A lysine on a helix of the target, a putative transcriptional regulator from Lactobacillales, meets both chains of the starting antibody Fv: the heavy chain (HC) through a hydrogen bond and the light chain (LC) through a salt bridge. All structures and binding outcomes here are computed, not measured.

Target sequence: MFPERLKSLRLEANLTQKQVAEKLNMSQPAYQSWESGKRKPGEETLNKFANFFSVSIDYLLGKTDNRKSDEINLSEFEILYRKTSKNLTEQQKKDLEEVLKEVLIERQKLIEEKKKTGWN

Starting design: VH: QVQLVQSGAEVKKPGSSVKVSCKASGYTPRLYSISWVRQAPGQGLEWIGGILVLFEVINYNAKFQGRVTITVDKSTTTAYMELSSLRSEDTAVYFCARMNLDTYYNGLDVWGQGTTVTVSS VL: DIQMTQSPSSLSASVGDRVTITCKASQSVSSDLAWYQQKPGKAPKFLIYAASYRASGVPDRFSGSGSGTDFTLTISSLQPEDFATYFCQQYYSDPYTFGQGTKLEIK

The predicted pose of the binder on its target:
Amino acid sequence: MFPERLKSLRLEANLTQKQVAEKLNMSQPAYQSWESGKRKPGEETLNKFANFFSVSIDYLLGKTDNRKSDEINLSEFEILYRKTSKNLTEQQKKDLEEVLKEVLIERQKLIEEKKKTGWN
Amino acid sequence: QVQLVQSGAEVKKPGSSVKVSCKASGYTPRLYSISWVRQAPGQGLEWIGGILVLFEVINYNAKFQGRVTITVDKSTTTAYMELSSLRSEDTAVYFCARMNLDTYYNGLDVWGQGTTVTVSS
Amino acid sequence: DIQMTQSPSSLSASVGDRVTITCKASQSVSSDLAWYQQKPGKAPKFLIYAASYRASGVPDRFSGSGSGTDFTLTISSLQPEDFATYFCQQYYSDPYTFGQGTKLEIK
């Protein structure tokens, strides 16, 4: 699902493989390897594509048909949680999870508003 | 628009303590940290520690643990760093710097002007 | 602790030159890598974050690349105001650590 969804997102944005590669600071052959399915992306690469196309990682992986309306980017949640949860009590960790969900949902809403002005 | 303003220069004797303040003004993210970084004359940058302001949780560089206390007064948006048992090698410019944790794409984006601390015998 | 090693430690260049500074981490820092510019007597200035994103107001001639352990800062056409010391910094894990700095001097 990932290679097909990556290609579909690029075509919807009216971008060539070269243009996406340039905007993401990688070579065109490296980008082509993702779209062709020759390489499986790591979490960091998935985050780059998800942010660039304003969709969730789960959408890219084919786990959902929801692009990102009300869904949280789980990879970003995990990274922010790792950075901020050190030395927290268990109650503070629960409070942090709630704050992070709110922060990430608000970002998703802002991204979706931008997509309505910038796509198709 | 966002600024970190630090307290003024200090001259201290060995064995004493110094407390540096760092006041934030302008937009404040929901989730952010304040780090303390020092720079000895002609030297590089050294991270002392930081505080996650929402929960007031502190992380110290182990090198300074036991001599440094980092605190925050949320009502005034002011962070503090106190270094005790001062030695001549503690002579440095001390900076505070903010990290916005509302986003994954972050770094120490706003720096205070620095506070020169001179420890002389 | 994650050691950050910059190369070179100093560099002489002319206005208009292309300059490349490298930063190597002793273990992976993912993309949690920033670059700072510092002029004498001043605080570090936020230049690049997340390895490759320019901070607000940073000219297009500055670019960052890399992930994991090997990172580069490139200045495509050096300007008089770019003569400064440059630091890389990882913020992947505590303690945050900086490279030793690269002093960029006018030739």

That lysine is K83. Binder residues are marked HC or LC, unmarked residues are the target's, and numbering is sequential along each chain. Each mutant is compared with the reference, the best design so far.

## Mutant 1: HC L54Y

Does HC L54Y improve predicted recognition of the target?

Result: No, it is about the same. Leucine and tyrosine at this CDR-H2 position both rest against V99, so the larger ring finds no new partner. Nearby, HC L31 trades L96 for V99. The leucine stays.

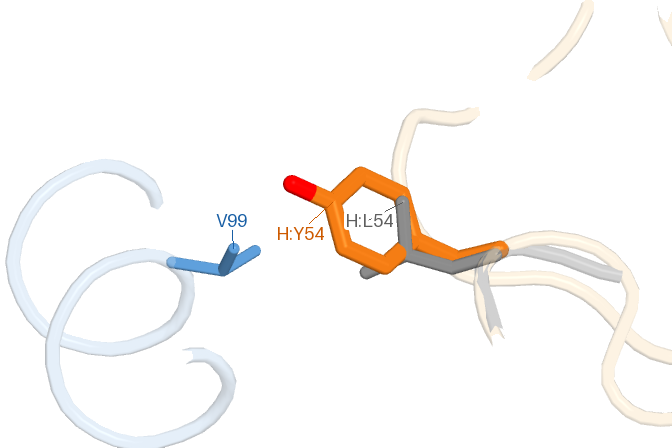
HC L54Y beside target V99, with the old binder overlaid on the new pose (old side chain gray, new orange, target residues blue). Here and below, any dashes link polar atoms that lie close in one sampled model; only those that persist from model to model count as bonds in the text.

## Mutant 2: HC F55L

What is the predicted binding consequence of HC F55L?

Result: Decline. The CDR-H2 phenylalanine nestles among L88, Q92, D95 and L96. The mutant cannot be placed reliably, so its contacts are unknown, but leucine may be too small to cover this patch.

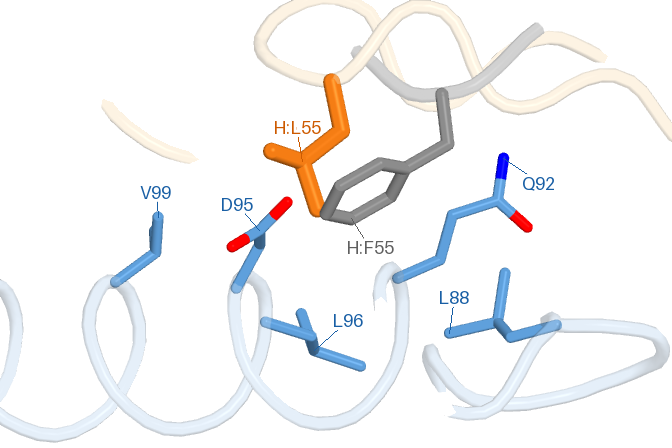
HC F55L with target L88, Q92, D95, L96 and V99.

## Mutant 3: HC F55Y

How would HC F55Y change engagement with the target?

Result: It strengthens predicted engagement and becomes the reference. Tyrosine keeps the phenylalanine's partners and adds hydrogen bonds to D95 and the backbone of L96. The pose shifts and HC T103 loses its hydrogen bond to R107, a cost that the new bonds appear to outweigh.

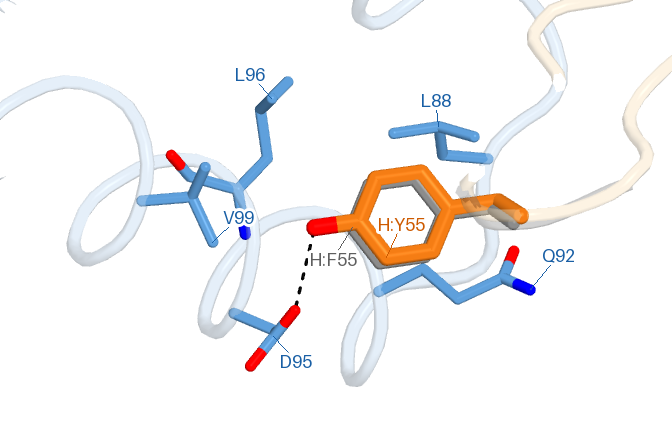
HC F55Y with target L88, Q92, D95, L96 and V99.

## Mutant 4: HC N106Y

Is HC N106Y a better binder, a worse binder or equivalent?

Result: A worse binder, by prediction. In the current reference, this CDR-H3 asparagine only grazes L80 and K83, whereas tyrosine lies against both. The added contact does not explain the decline, though a bulky ring may be awkward beside the lysine.

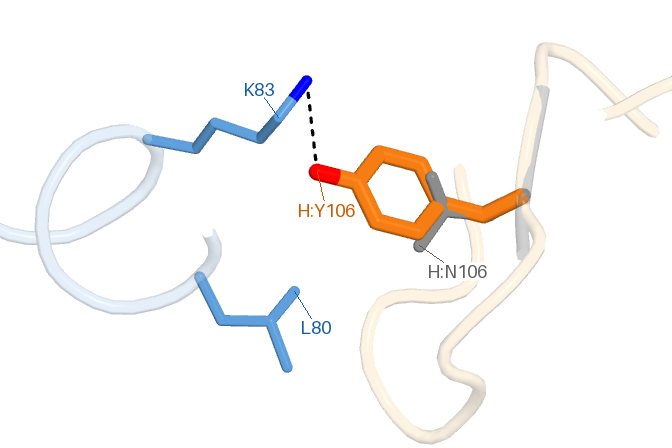
HC N106Y near target L80 and K83, with the old binder overlaid on the new pose.

## Mutant 5: HC L31T

If you tried HC L31T, what outcome would you anticipate?

Result: A large decline in predicted binding. The CDR-H1 leucine sits against a hydrophobic patch of L96, V99 and L100. Threonine is shorter and more polar and probably covers it poorly, although the mutant yields no dependable pose to confirm this.

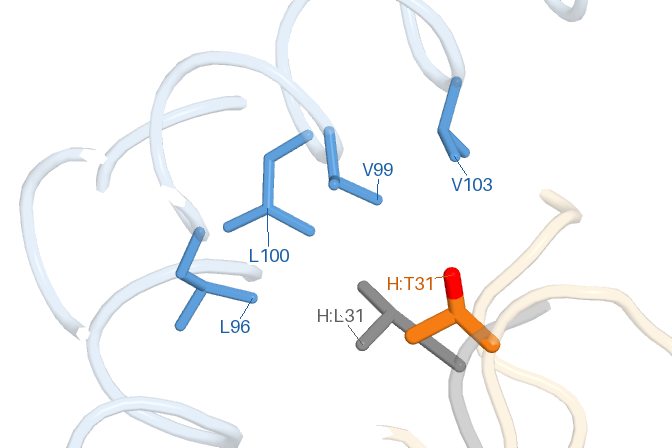
HC L31T with target L96, V99, L100 and V103.

## Mutant 6: HC Y104N

Should I expect HC Y104N to boost binding?

Result: No, expect essentially no change. The CDR-H3 tyrosine contacts E76 and I79, while asparagine contacts I79 and L80. The even trade suggests that the aromatic ring is dispensable here. The reference is unchanged.

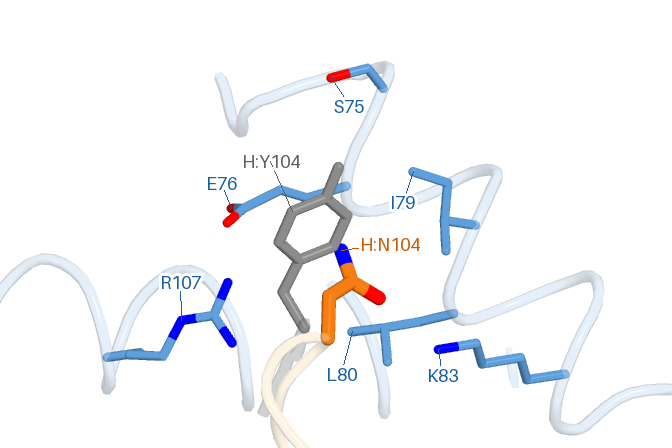
HC Y104N with target E76, I79, L80, K83 and R107.

## Mutant 7: HC N106D

Does HC N106D confer improved recognition of the target?

Result: No, predicted recognition worsens. Aspartate replaces the asparagine's faint contact with L80 and K83 by a salt bridge to K83. That lysine already pairs with LC D32, so another acid may not repay the cost of shedding its surrounding water.

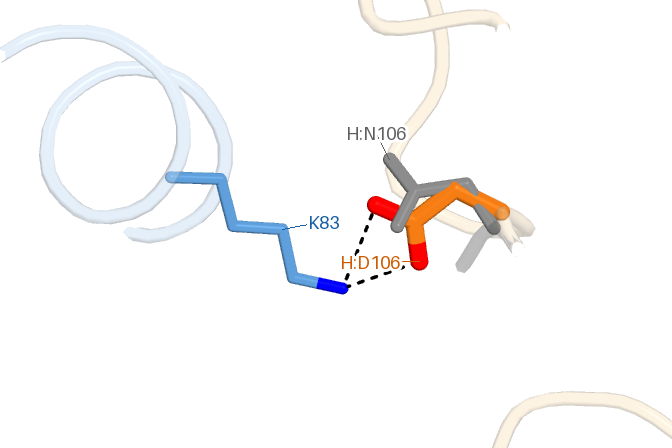
HC N106D beside target K83, with the old binder overlaid on the new pose.

## Mutant 8: LC D32Y

Which verdict describes the predicted effect of LC D32Y on binding?

Result: Decline. The CDR-L1 aspartate forms salt bridges with both R82 and K83. The mutant's placement is uncertain, but neutral tyrosine cannot supply that charge pairing, which is the likely reason.

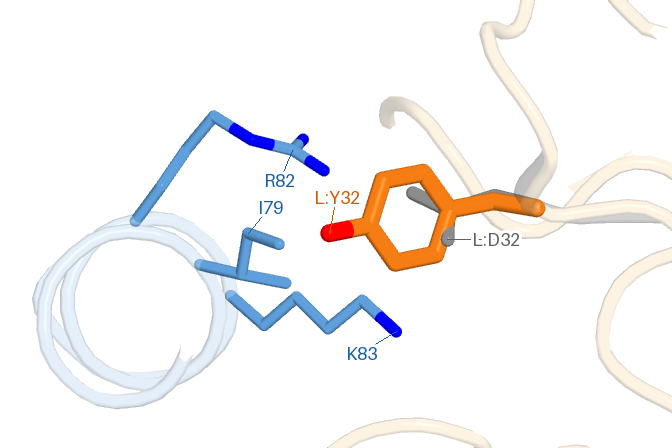
LC D32Y near target I79, R82 and K83, with the mutant overlaid on the earlier pose.

## Mutant 9: HC R30N

How would HC R30N change engagement with the target?

Result: It greatly weakens predicted engagement. The CDR-H1 arginine leans on V99 and forms a salt bridge with E102. No trustworthy pose emerges with asparagine, which presumably suffers from having neither the reach nor the positive charge.

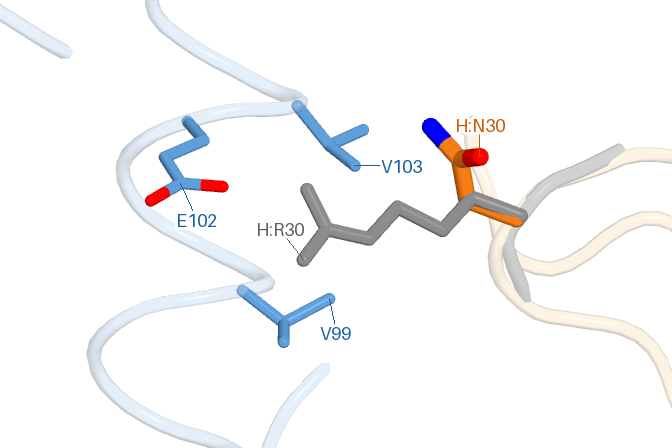
HC R30N near target V99, E102 and V103, with the mutant overlaid on the earlier pose.

## Mutant 10: HC L101Y

How does HC L101Y rate: better binder, worse binder or equivalent?

Result: A better predicted binder, and the substitution joins HC F55Y in the reference. The CDR-H3 leucine contacts T84, while tyrosine spans both K83 and T84. Its broad ring plausibly offers a surface for the hydrocarbon part of the lysine.

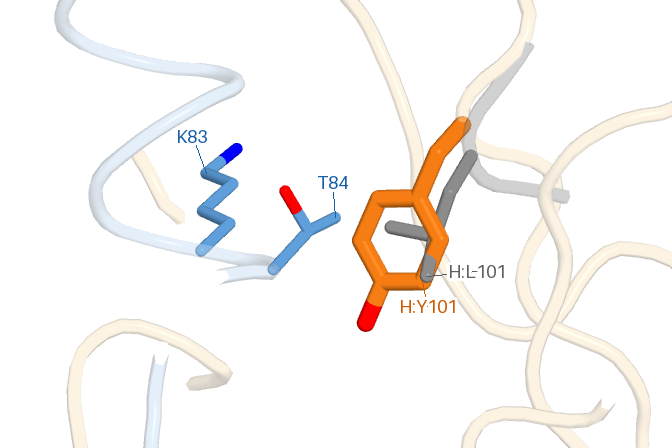
HC L101Y with target K83 and T84.

## Mutant 11: LC Y91D

What would you anticipate for binding if you tried LC Y91D?

Result: Essentially no predicted change, so the tyrosine stays. This CDR-L3 residue only brushes K83, whereas aspartate makes a salt bridge and a backbone hydrogen bond to it. The pose shifts, and HC Y101 reaches L80. As with HC N106D, an extra acid at this lysine brings no net benefit, perhaps because burying charge is costly.

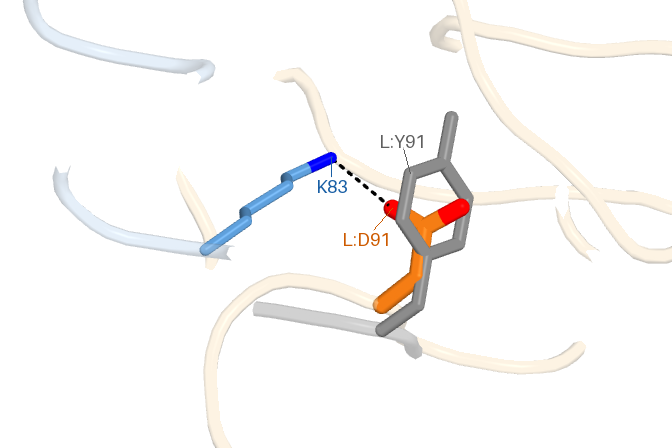
LC Y91D beside target K83, with the old binder overlaid on the new pose.

## Mutant 12: HC Y104T

Should I expect a boost in binding from HC Y104T?

Result: No, expect about the same binding. Threonine keeps the tyrosine's contacts with E76 and I79 and adds L80, while HC N59 settles against K86. These additions seem to count for little, and the substitution is not kept.

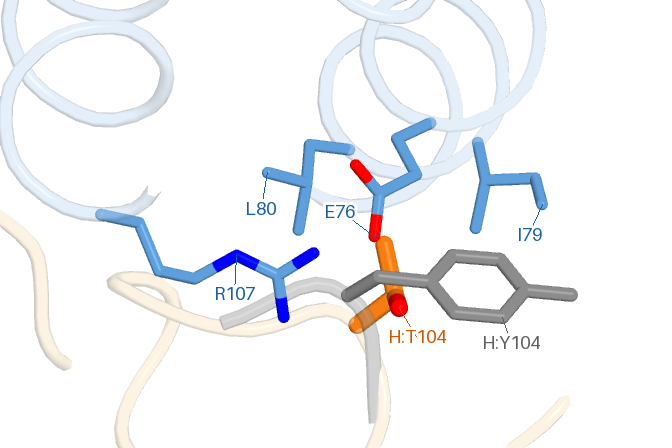
HC Y104T with target E76, I79, L80 and R107.

## Mutant 13: HC Y104P

Does HC Y104P confer improved recognition of the target?

Result: Yes, predicted recognition improves, and this mutant becomes the reference. Proline retains E76 and I79, adds L80 and R107, and hydrogen bonds to K83 through its backbone. Elsewhere, HC N59 gains K86 and HC Y101 gains L80, while HC L31 loses L96. Asparagine and threonine also reach L80 without benefit, so the advantage may come from proline's ring holding the loop in a shape suited to the backbone bond.

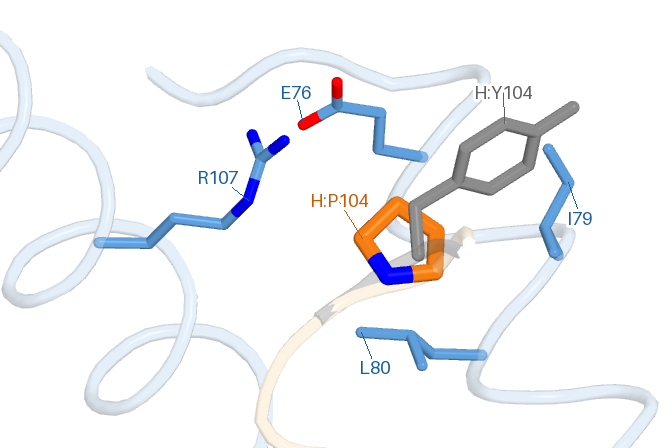
HC Y104P with target E76, I79, L80 and R107.

## Mutant 14: HC Y105I

What is the computed binding consequence of HC Y105I?

Result: Decline. This CDR-H3 tyrosine just skims E76 and R107, and isoleucine has no persistent contact with the target. HC R30 loses V103, HC Y101 loses K83, and HC L31 trades T84 for L96, although LC Y91 gains a backbone hydrogen bond to K83. Such scattered changes suggest that the tyrosine helps position other residues.

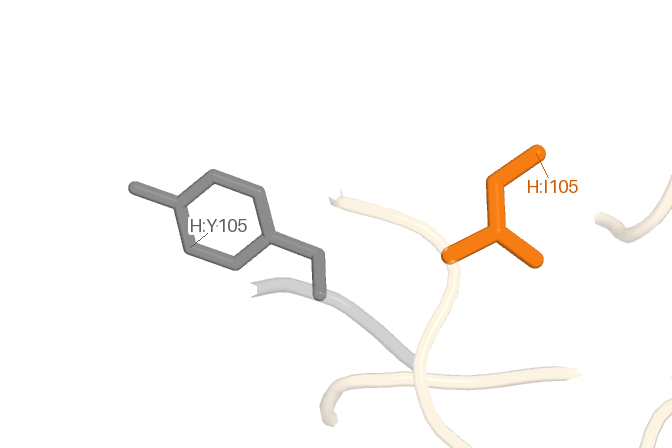
HC Y105I, with the old binder overlaid on the new pose and no target residue close enough to draw.

## Mutant 15: HC D102L

How would HC D102L alter engagement with the target?

Result: It weakens modelled engagement. The CDR-H3 aspartate sits against V103, but leucine makes only glancing contact with V103 and R107. HC R30 also loses V103, while HC L31 regains L96. Leucine might seem the natural partner for a valine, but local shape appears to matter more than hydrophobicity.

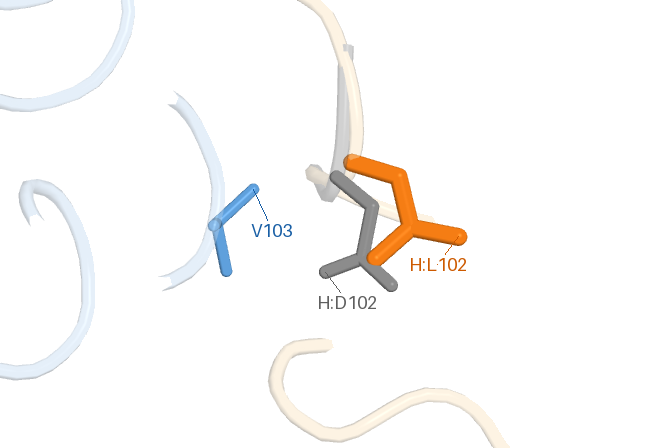
HC D102L beside target V103.

## Mutant 16: HC P104L

Is HC P104L a better, worse or equivalent binder?

Result: A worse predicted binder. Leucine keeps E76, I79 and L80 but gives up R107 and the backbone hydrogen bond to K83. HC R30 loses V103 and HC N59 loses K86, while HC L31 regains L96. This supports the idea that proline contributes backbone geometry as well as nonpolar surface.

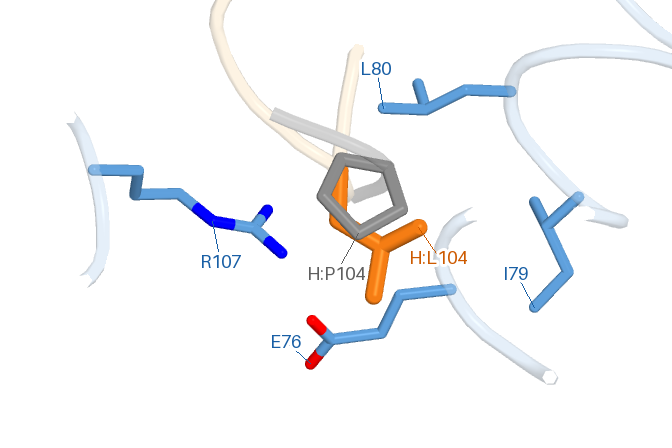
HC P104L with target E76, I79, L80 and R107.

## What does this target want from a binder?

The best design overall is HC F55Y/L101Y/Y104P. It is predicted to bind far better than the start, with moderate confidence in the modelled interface.

Final design: VH: QVQLVQSGAEVKKPGSSVKVSCKASGYTPRLYSISWVRQAPGQGLEWIGGILVLYEVINYNAKFQGRVTITVDKSTTTAYMELSSLRSEDTAVYFCARMNYDTPYNGLDVWGQGTTVTVSS VL: DIQMTQSPSSLSASVGDRVTITCKASQSVSSDLAWYQQKPGKAPKFLIYAASYRASGVPDRFSGSGSGTDFTLTISSLQPEDFATYFCQQYYSDPYTFGQGTKLEIK

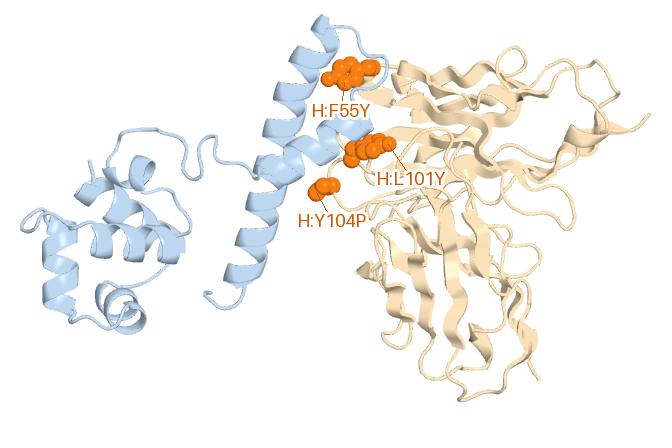
The final complex, with the target pale blue, the binder pale orange and side chains that differ from the start as orange spheres.

Along the target helix from Q92 to R107, the predictions favor a long, positive side chain, HC R30, opposite E102, and a hydrophobic one, HC L31, next to it. Replacing either with a shorter, neutral polar residue gives the largest declines. They also favor HC Y55, an aromatic ring that can hydrogen bond to D95 and the L96 backbone.

Around K83, they favor the acidic LC D32 pairing with R82 and K83, the aromatic HC Y101 over L80, K83 and T84, and the rigid HC P104 offering its backbone to the lysine. At the adjoining target loop, HC N59 hydrogen bonds to N87 and LC D94 pairs with K86, though no mutant tests them.

The predictions argue against swapping HC D102 or HC Y105 for a branched hydrophobic residue, and against a ring or an acid in place of HC N106. Extra bulk at HC position 54 and more acids aimed at K83 offer no predicted gain, even when a new salt bridge forms.